# Reading a minibinder's interface with ribosome-recycling factor

The starting design is a helical minibinder of 66 residues, modelled with its second and third helices against the target, ribosome-recycling factor.

Target sequence: MAADQKTLLDDLTRRMDGALESLRRDFAGLRSGRASPALIEPVRVEAYGGEVPLTQVGSIAVPEARMLTVQVWDRSLVGAVERAIRDSGLGLNPAADGQTVRVPIPQLTEERRGELARTAGKYSENAKIAVRGVRRDGMDQTKAQEKKGDISQDDVKVWSDAIQKLTDQYVKRIDEMLAEKEREIKQV

Starting binder: SRLEEIFEVFRRLGKLKNPEAREFIVRALENLNKYKDSPEKEKVEETYLRLAEIMLERLEREEAAQ

Predicted starting complex, target first:
Amino acid sequence: MAADQKTLLDDLTRRMDGALESLRRDFAGLRSGRASPALIEPVRVEAYGGEVPLTQVGSIAVPEARMLTVQVWDRSLVGAVERAIRDSGLGLNPAADGQTVRVPIPQLTEERRGELARTAGKYSENAKIAVRGVRRDGMDQTKAQEKKGDISQDDVKVWSDAIQKLTDQYVKRIDEMLAEKEREIKQV
Amino acid sequence: SRLEEIFEVFRRLGKLKNPEAREFIVRALENLNKYKDSPEKEKVEETYLRLAEIMLERLEREEAAQ
Repeated sequence: MAADQKTLLDDLTRRMDGALESLRRDFAGLRSGRASPALIEPVRVEAYGGEVPLTQVGSIAVPEARMLTVQVWDRSLVGAVERAIRDSGLGLNPAADGQTVRVPIPQLTEERRGELARTAGKYSENAKIAVRGVRRDGMDQTKAQEKKGDISQDDVKVWSDAIQKLTDQYVKRIDEMLAEKEREIKQV
Repeated sequence: SRLEEIFEVFRRLGKLKNPEAREFIVRALENLNKYKDSPEKEKVEETYLRLAEIMLERLEREEAAQ
């Protein structure tokens, strides 16, 4: 317990990972206008008196940045696929073309794109604040152990440097996550 | 095999003497044959097994409700 740097760093790492997971969830809640199969994969299609996942009845492809297509294997289900996507609440307006259902993805307005980017920046700053709070707690625990006589003054320096290095790695990862999200928002 | 599972469900559908089930089986056989040499073959087989099970469950439920 007292002189176990590894136990302290493992705890701080677990807590900083929590800040990244919270940021990932926040970013997932920001919807972009980029075409991806994931946008319509949750859609359920009514078929023969039941419901099946969209991927059960056809292949999803992304032929262009703002277009999805579904190649429907059973011709009798093309209308059901089209209706399921239209009625999904995703704001999509599919159109059947033979056995292919074409799904144009609306372009975001420049105003909405700016709002998403600003919100992403806010979320990343909140994650950095959380990481810095974990760093402060780690530094405080280190100093407390030195005052109890459990570790030396030289140990405080070594542990503090390790905590700062850990913090820098997580702040860098947050910056990388924000840059990735900003690129996604810039694509139409 | 997946085809054996499909044909077992088809036999149960056939016992119901239901025109909708008969038409479904004909379409399913046509599509299974159409995709038999396709990279999508296994997905199409899985699809028709699932759809046949769905139809069988619905039609049996409707019969039990009479």

The binder's Tyr35, Glu40, Lys43, Val44 and Thr47 gather around the target's Trp73, while its Phe24, Leu51 and Met55 lie against the target's Tyr48. Polar contacts reach the target's Gln56, Ser59 and Asp74. Both chains have a tyrosine at position 48, so keep them apart as you read.

All structures and outcomes here are computational predictions, untested by experiment. Each candidate is compared with the parent, the best design up to that point.

## Y35E + I54L

The binder's Tyr35 rests on the target's Trp73, and Ile54 only grazes the target's stretch from Ala47 to Val52. What happens with glutamate and leucine in their places?

Result: Predicted binding is far weaker, and the parent stays. No reliable pose emerges. Replacing an aromatic ring with a charge beside tryptophan plausibly costs packing, though the leucine may contribute.

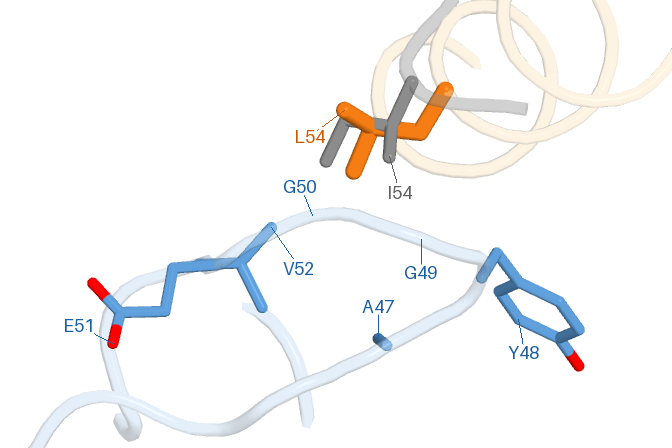
I54L near the target's Ala47 to Val52, with the old side chain gray, the new one orange and target residues blue. The close-ups each come from a single predicted structure, whose polar contacts are dashed; some don't hold up in repeat predictions, and the text doesn't count them.

## E40F + M55L

The binder's Glu40 hydrogen-bonds to the target's Ser59 and touches Trp73, while Met55 leans on the target's Tyr48. How do phenylalanine and leucine compare?

Result: Predicted affinity is higher, and both mutations enter the parent. Phe40 packs against Ser59 without the hydrogen bond. Leu55 keeps the contact with the target's Tyr48, now joined by the binder's Ile54, while Arg58 leaves the target's Gly49. Greater nonpolar coverage may explain the gain.

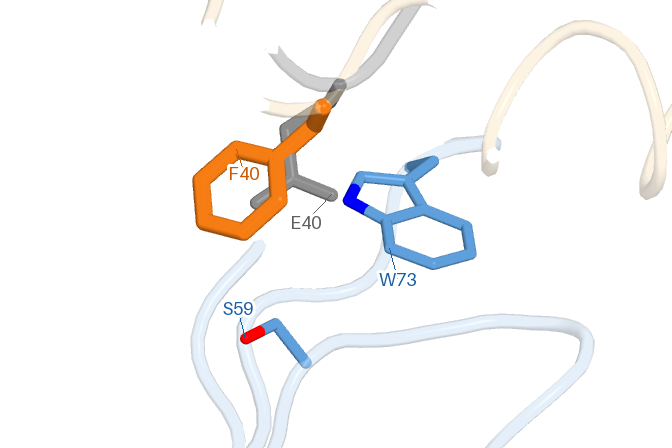
E40F with the target's Ser59 and Trp73.

## F24Y + T47W

The binder's Phe24 touches the target's Tyr48. Thr47 lies against the target's Trp73 and hydrogen-bonds to Gln56, including its backbone. What follows from adding a hydroxyl to the first and making the second tryptophan?

Result: The pair is predicted to be very harmful and is dropped. The binder cannot be placed with confidence. Tryptophan lacks threonine's hydroxyl and is probably too large for its spot.

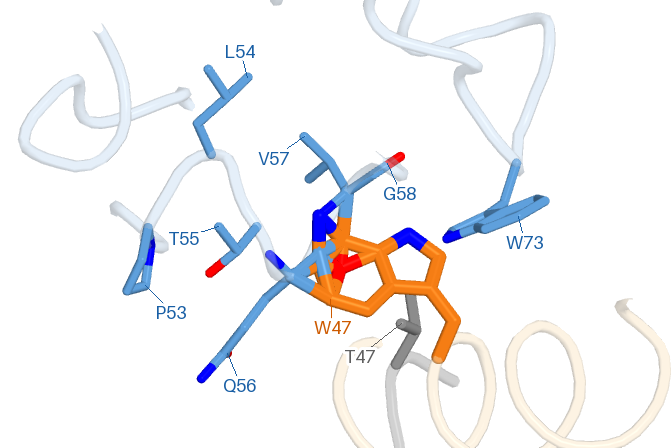
T47W among the target's Pro53 to Gly58 and Trp73.

## K43R + T47S

The binder's Lys43 flanks the target's Trp73, as does Thr47, the partner of the target's Gln56. What do arginine and serine do here?

Result: Predicted binding is stronger, making this the new parent. Both residues still touch Trp73. Arg43 adds hydrogen bonds to the backbone of the target's Thr55 and Gly58, and Ser47 retains only the backbone bond to Gln56. The binder's Arg58 also settles against the target's Tyr48. Arginine's branched tip can bridge backbone carbonyls, a plausible source of the gain, although neither mutation is tested alone.

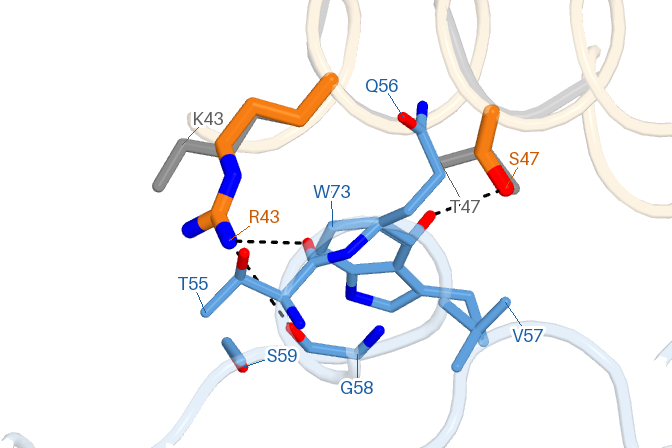
K43R and T47S beside the target's Thr55 to Ser59 and Trp73.

## K34R + E46S

The binder's Lys34 only brushes the target's Gln99, and Glu46 does the same to Gln56. Does it matter if they become arginine and serine?

Result: The pair is predicted to be harmless but no real improvement, so the parent is kept. Arg34 skims the target's Trp73 and Gln99. Ser46 hydrogen-bonds to Gln56, partly through its own backbone. Exposed hydrogen bonds may earn little because they replace bonds to water.

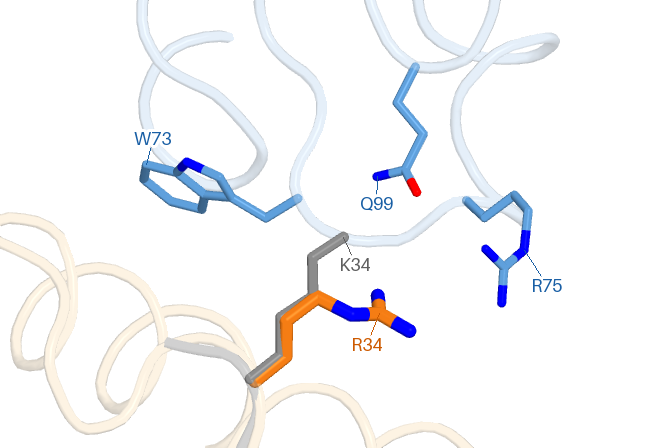
K34R near the target's Trp73, Arg75 and Gln99.

## N31D + K34R

The binder's Asn31 sits at the fringe of the target's Trp73 and Asp74, with Lys34 just reaching Gln99. What about aspartate and arginine together?

Result: Predicted affinity is much lower, and the candidate is set aside. The binder adopts another pose, in which neither residue holds a contact. Repulsion from Asp74 is conceivable, but the contacts do not establish a cause.

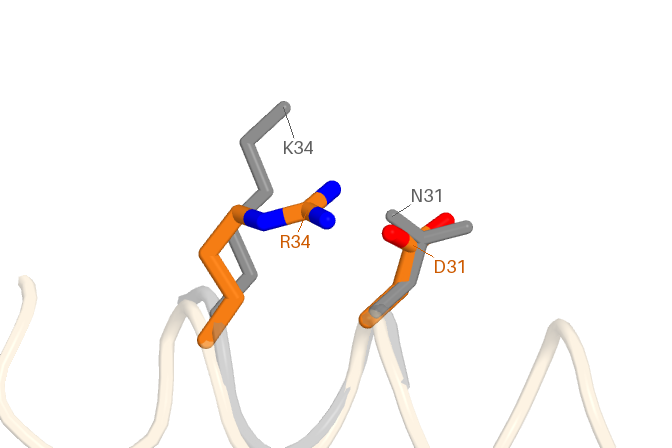
N31D and K34R with parent and candidate superimposed, and no target residue within drawing range.

## R27Y + Y48H

The binder's Arg27 forms a salt bridge with the target's Asp74 and hydrogen-bonds to its Tyr48 and Ser76. The binder's own Tyr48 also hydrogen-bonds to Asp74. How will tyrosine at 27 and histidine at 48 fare?

Result: The parent stands, since predicted binding is far weaker. Tyr27 lies against the target's Arg75, and His48 finds no lasting partner. A new salt bridge from the binder's Glu30 to Arg75 apparently cannot make up for the bonds lost around Asp74.

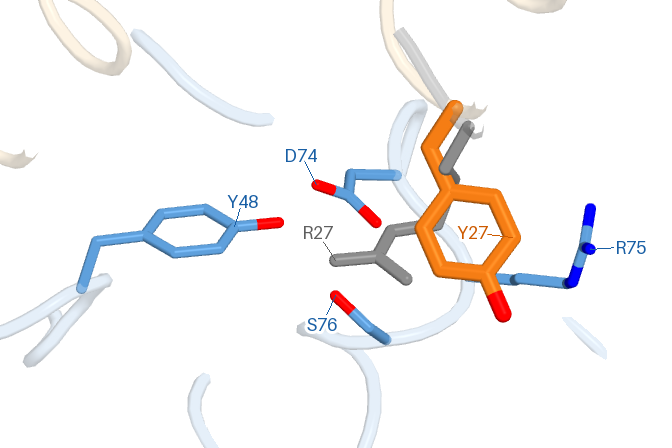
R27Y with the target's Tyr48, Asp74, Arg75 and Ser76.

## R43I + I54R

The binder's Arg43 bonds to the target's backbone at Thr55 and Gly58, and Ile54 touches the target's Tyr48. What if they trade side chains?

Result: The swap is predicted to be highly harmful and goes no further. It yields no dependable pose. Isoleucine's side chain cannot hydrogen-bond, and arginine brings charge into a nonpolar cluster, so either could be responsible.

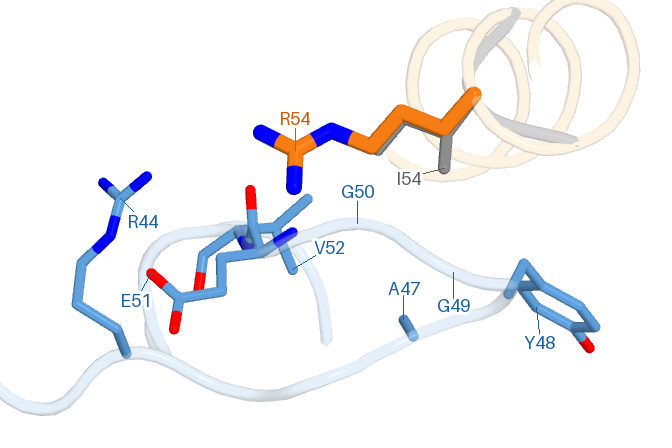
I54R overlaid on the parent's pose, near the target's Arg44 and Ala47 to Val52.

## N31D + E46S

The binder's Asn31 lightly touches the target's Trp73 and Asp74, and Glu46 lightly touches Gln56. Both mutations have appeared alongside K34R, but how do they behave with each other?

Result: Predicted affinity is higher, and both are carried forward. The backbone of Ser46 hydrogen-bonds to Gln56, and the binder's Leu51 gains the target's Leu77. Yet Asp31 sits near the like-charged Asp74, and the binder's Tyr48 loses its hydrogen bond to that residue. These contacts do not clearly explain the gain, and the earlier pairings warn against judging either mutation on its own.

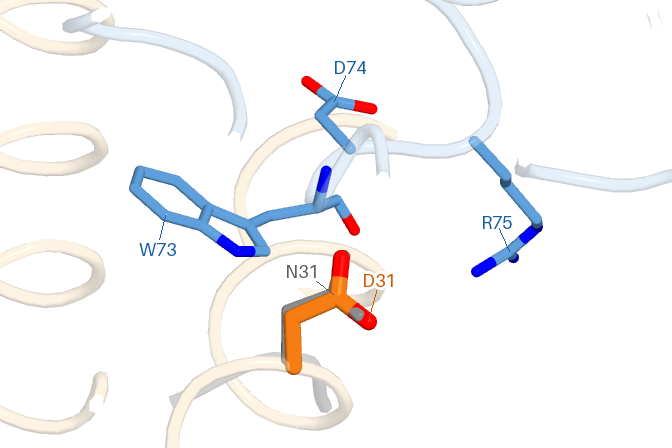
N31D beside the target's Trp73, Asp74 and Arg75.

## Y35F + E53Q

The binder's Tyr35 rests against the target's Trp73, whereas Glu53 has no regular partner on the target. What does it mean to remove a hydroxyl from one and the charge from the other?

Result: Predicted binding is much weaker, leaving the parent in place. The binder sits differently, with neither new residue in steady contact. Why such modest changes cost so much is unclear.

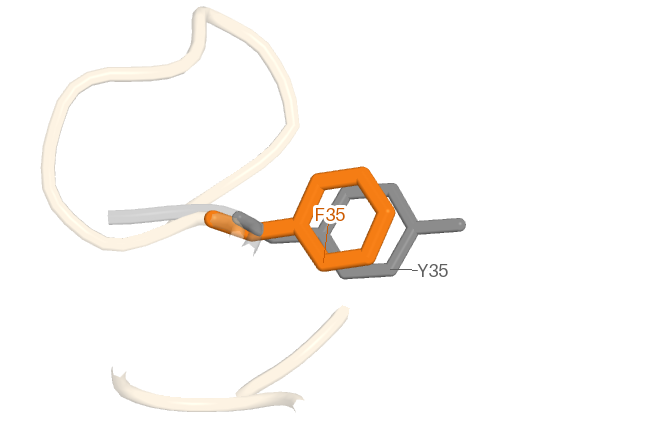
Y35F with parent and candidate superimposed, and no target residue near enough to show.

## F40G + I54K

The binder's Phe40 now covers the target's Ser59 and Trp73, and Ile54 meets the target's Tyr48. What do you expect from glycine and lysine?

Result: Both are discarded, as predicted affinity is far lower. The pose changes and both positions lose touch with the target. Glycine removes the ring and may loosen the helix, while lysine probably suits the nonpolar cluster poorly.

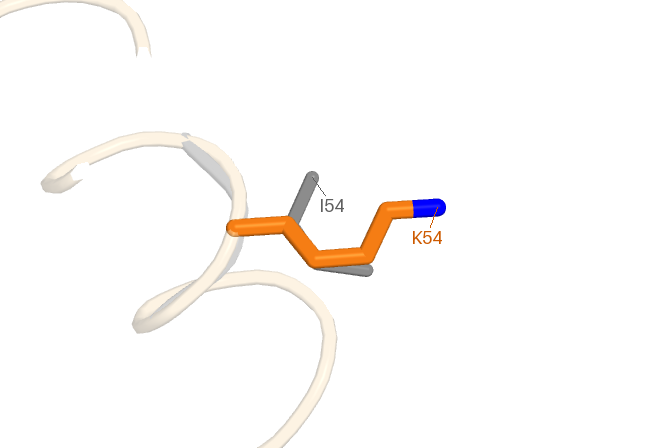
I54K in an overlay of parent and candidate, with no target residue in range.

## V44W + R58S

The binder's Val44 packs against the target's Trp73. Arg58 lies along the target's Tyr48 and hydrogen-bonds to its backbone. What if the first grows to tryptophan and the second shrinks to serine?

Result: This is predicted to be very harmful, and the parent remains. In the altered pose neither residue engages the target. Tryptophan may crowd Trp73, and serine is probably too short to stand in for arginine.

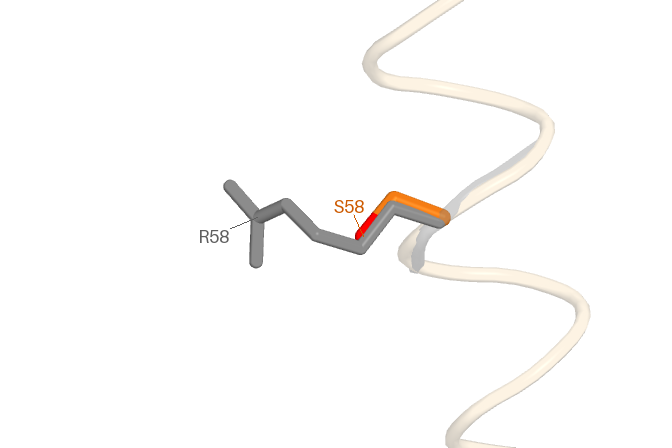
R58S with parent and candidate overlaid, and no target residue close enough to draw.

## E30Y + L55V

The binder's Glu30 forms a salt bridge with the target's Arg75, and Leu55 touches the target's Tyr48. How do tyrosine and valine serve?

Result: Predicted binding is far weaker, so neither is kept. The binder shifts, leaving Tyr30 grazing the target's Gln56 and Val55 without a stable contact. The lost charge pair and valine's shorter reach are both plausible causes.

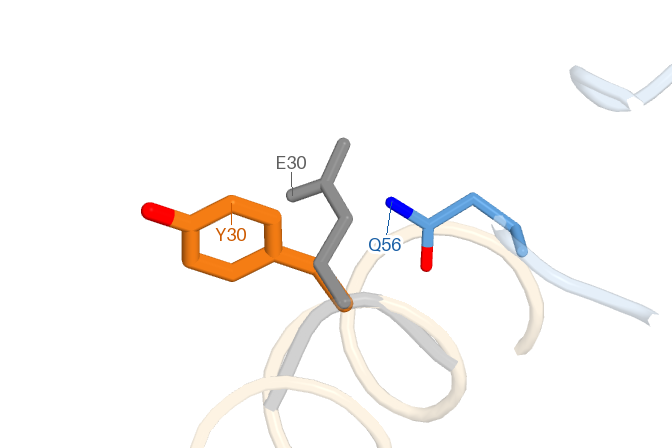
E30Y near the target's Gln56, with parent and candidate superimposed.

## S47W + L55M

The binder's Ser47 bonds to the backbone of the target's Gln56 beside Trp73, and Leu55 lies on the target's Tyr48. What comes of tryptophan at 47 with the original methionine at 55?

Result: Predicted affinity is much lower, and the parent holds. No trustworthy pose is found. Since the starting design accommodates Met55, and the earlier Trp47 candidate also lacks a reliable pose, bulk at 47 is the likelier cause.

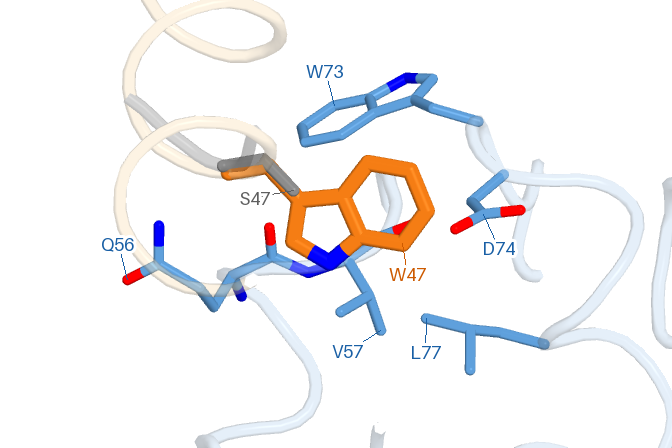
S47W overlaid on the parent's pose, among the target's Gln56, Val57, Trp73, Asp74 and Leu77.

## E30S + L51F

The binder's Glu30 pairs with the target's Arg75, while Leu51 nestles among the target's Tyr48, Val57 and Leu77. What is the effect of serine and phenylalanine?

Result: The combination is predicted to be severely harmful and is not adopted. In a different pose, the backbone of Ser30 bonds to the target's Gln56 and Phe51 has no steady partner. The ring may not fit leucine's niche, and the salt bridge is also gone.

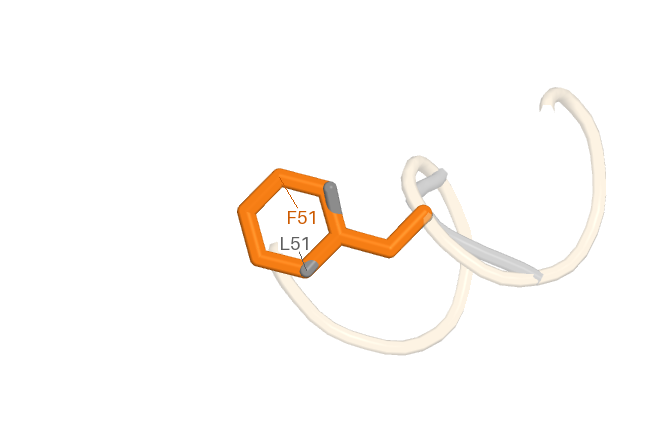
L51F in an overlay of parent and candidate, with no target residue nearby to draw.

## R27D + S46Y

The binder's Arg27 pairs with the target's Asp74 and touches its Tyr48, Arg75 and Ser76. The backbone of Ser46 bonds to the target's Gln56. Where do aspartate and tyrosine lead?

Result: The parent is retained because predicted binding is much weaker. The binder relocates, and neither residue keeps a contact. Aspartate at 27 would face Asp74 with a like charge, though the bulkier Tyr46 could matter too.

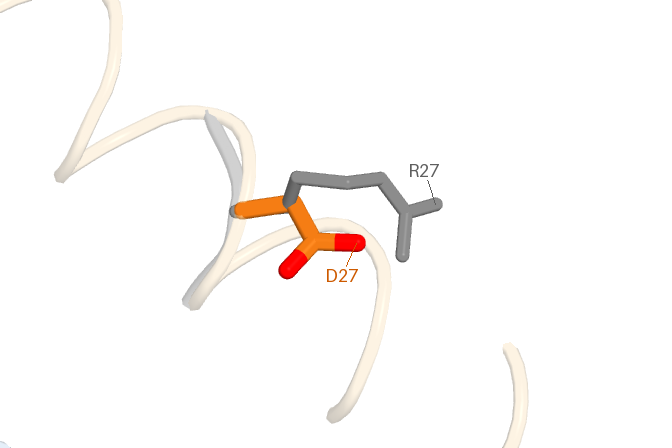
R27D with parent and candidate superimposed, and no target residue in drawing range.

## R27E + E30H

The binder's Arg27 and Glu30 form salt bridges with the target's Asp74 and Arg75, respectively. What happens when they become glutamate and histidine?

Result: Predicted affinity is far lower, and the candidate is dropped. The pose changes, with Glu27 unpartnered and the backbone of His30 bonding to the target's Gln56. Losing charge complementarity is the likely reason.

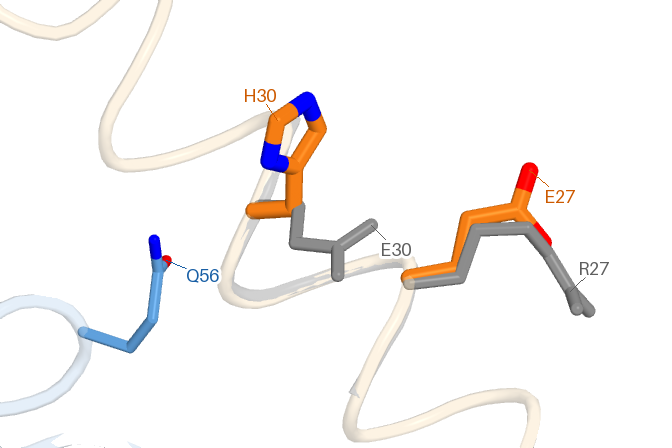
R27E and E30H with the target's Gln56, in an overlay of parent and candidate.

## R27A + L51I

The binder's Arg27 bridges to the target's Asp74, and Leu51 touches the target's Tyr48, Val57 and Leu77. How does the design respond to alanine and isoleucine?

Result: These mutations are predicted to be very harmful, so the parent is unchanged. The binder lies elsewhere, and neither residue holds the target. Alanine adds no repulsion, which suggests that losing arginine may be costly in itself, but isoleucine's different branching could share the blame.

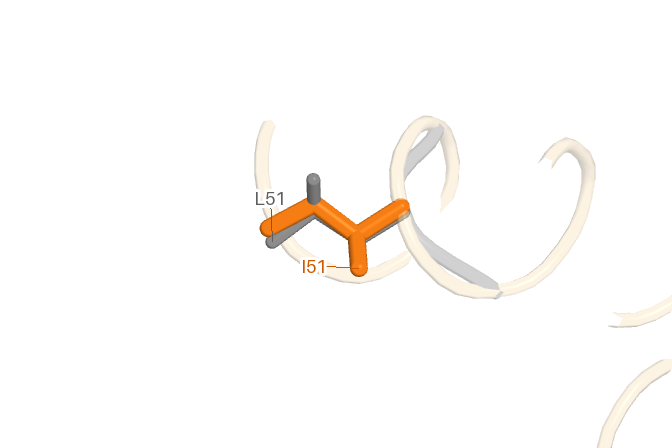
R27A's partner mutation L51I, with parent and candidate overlaid and no target residue close enough to show.

## The final design and what the target wants

The best design carries N31D + E40F + K43R + E46S + T47S + M55L. Its predicted binding is far stronger than that of the starting design, and its interface is modelled with confidence.

Final binder: SRLEEIFEVFRRLGKLKNPEAREFIVRALEDLNKYKDSPFKERVESSYLRLAEILLERLEREEAAQ

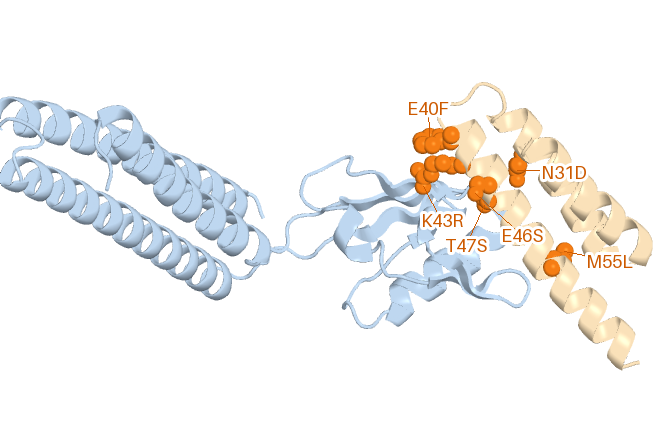
The final complex, with the target pale blue, the binder pale orange and side chains that differ from the start as orange spheres.

The predictions favor close packing around two aromatic residues of the target. Its Trp73 is surrounded by the binder's Tyr35, Phe40, Arg43, Val44 and Ser47. Its Tyr48 is covered by the binder's Phe24, Leu51, Ile54 and Leu55, with Arg58 bonding to the backbone.

They also favor specific polar partners: arginine at binder position 27 for the target's Asp74, glutamate at 30 for Arg75, arginine at 43 for the backbone of Thr55 and Gly58, and a small hydroxyl-bearing residue at 47 for Gln56. Asp31 and Ser46 are favored as a pair, for reasons that remain uncertain.

The predictions argue against replacing Arg27, Glu30 or Tyr35, putting tryptophan at 44 or 47, adding positive charge at 54, and reshaping Leu51. Because every candidate changes two residues, these are patterns inferred from pairs, and no single mutation's effect is isolated.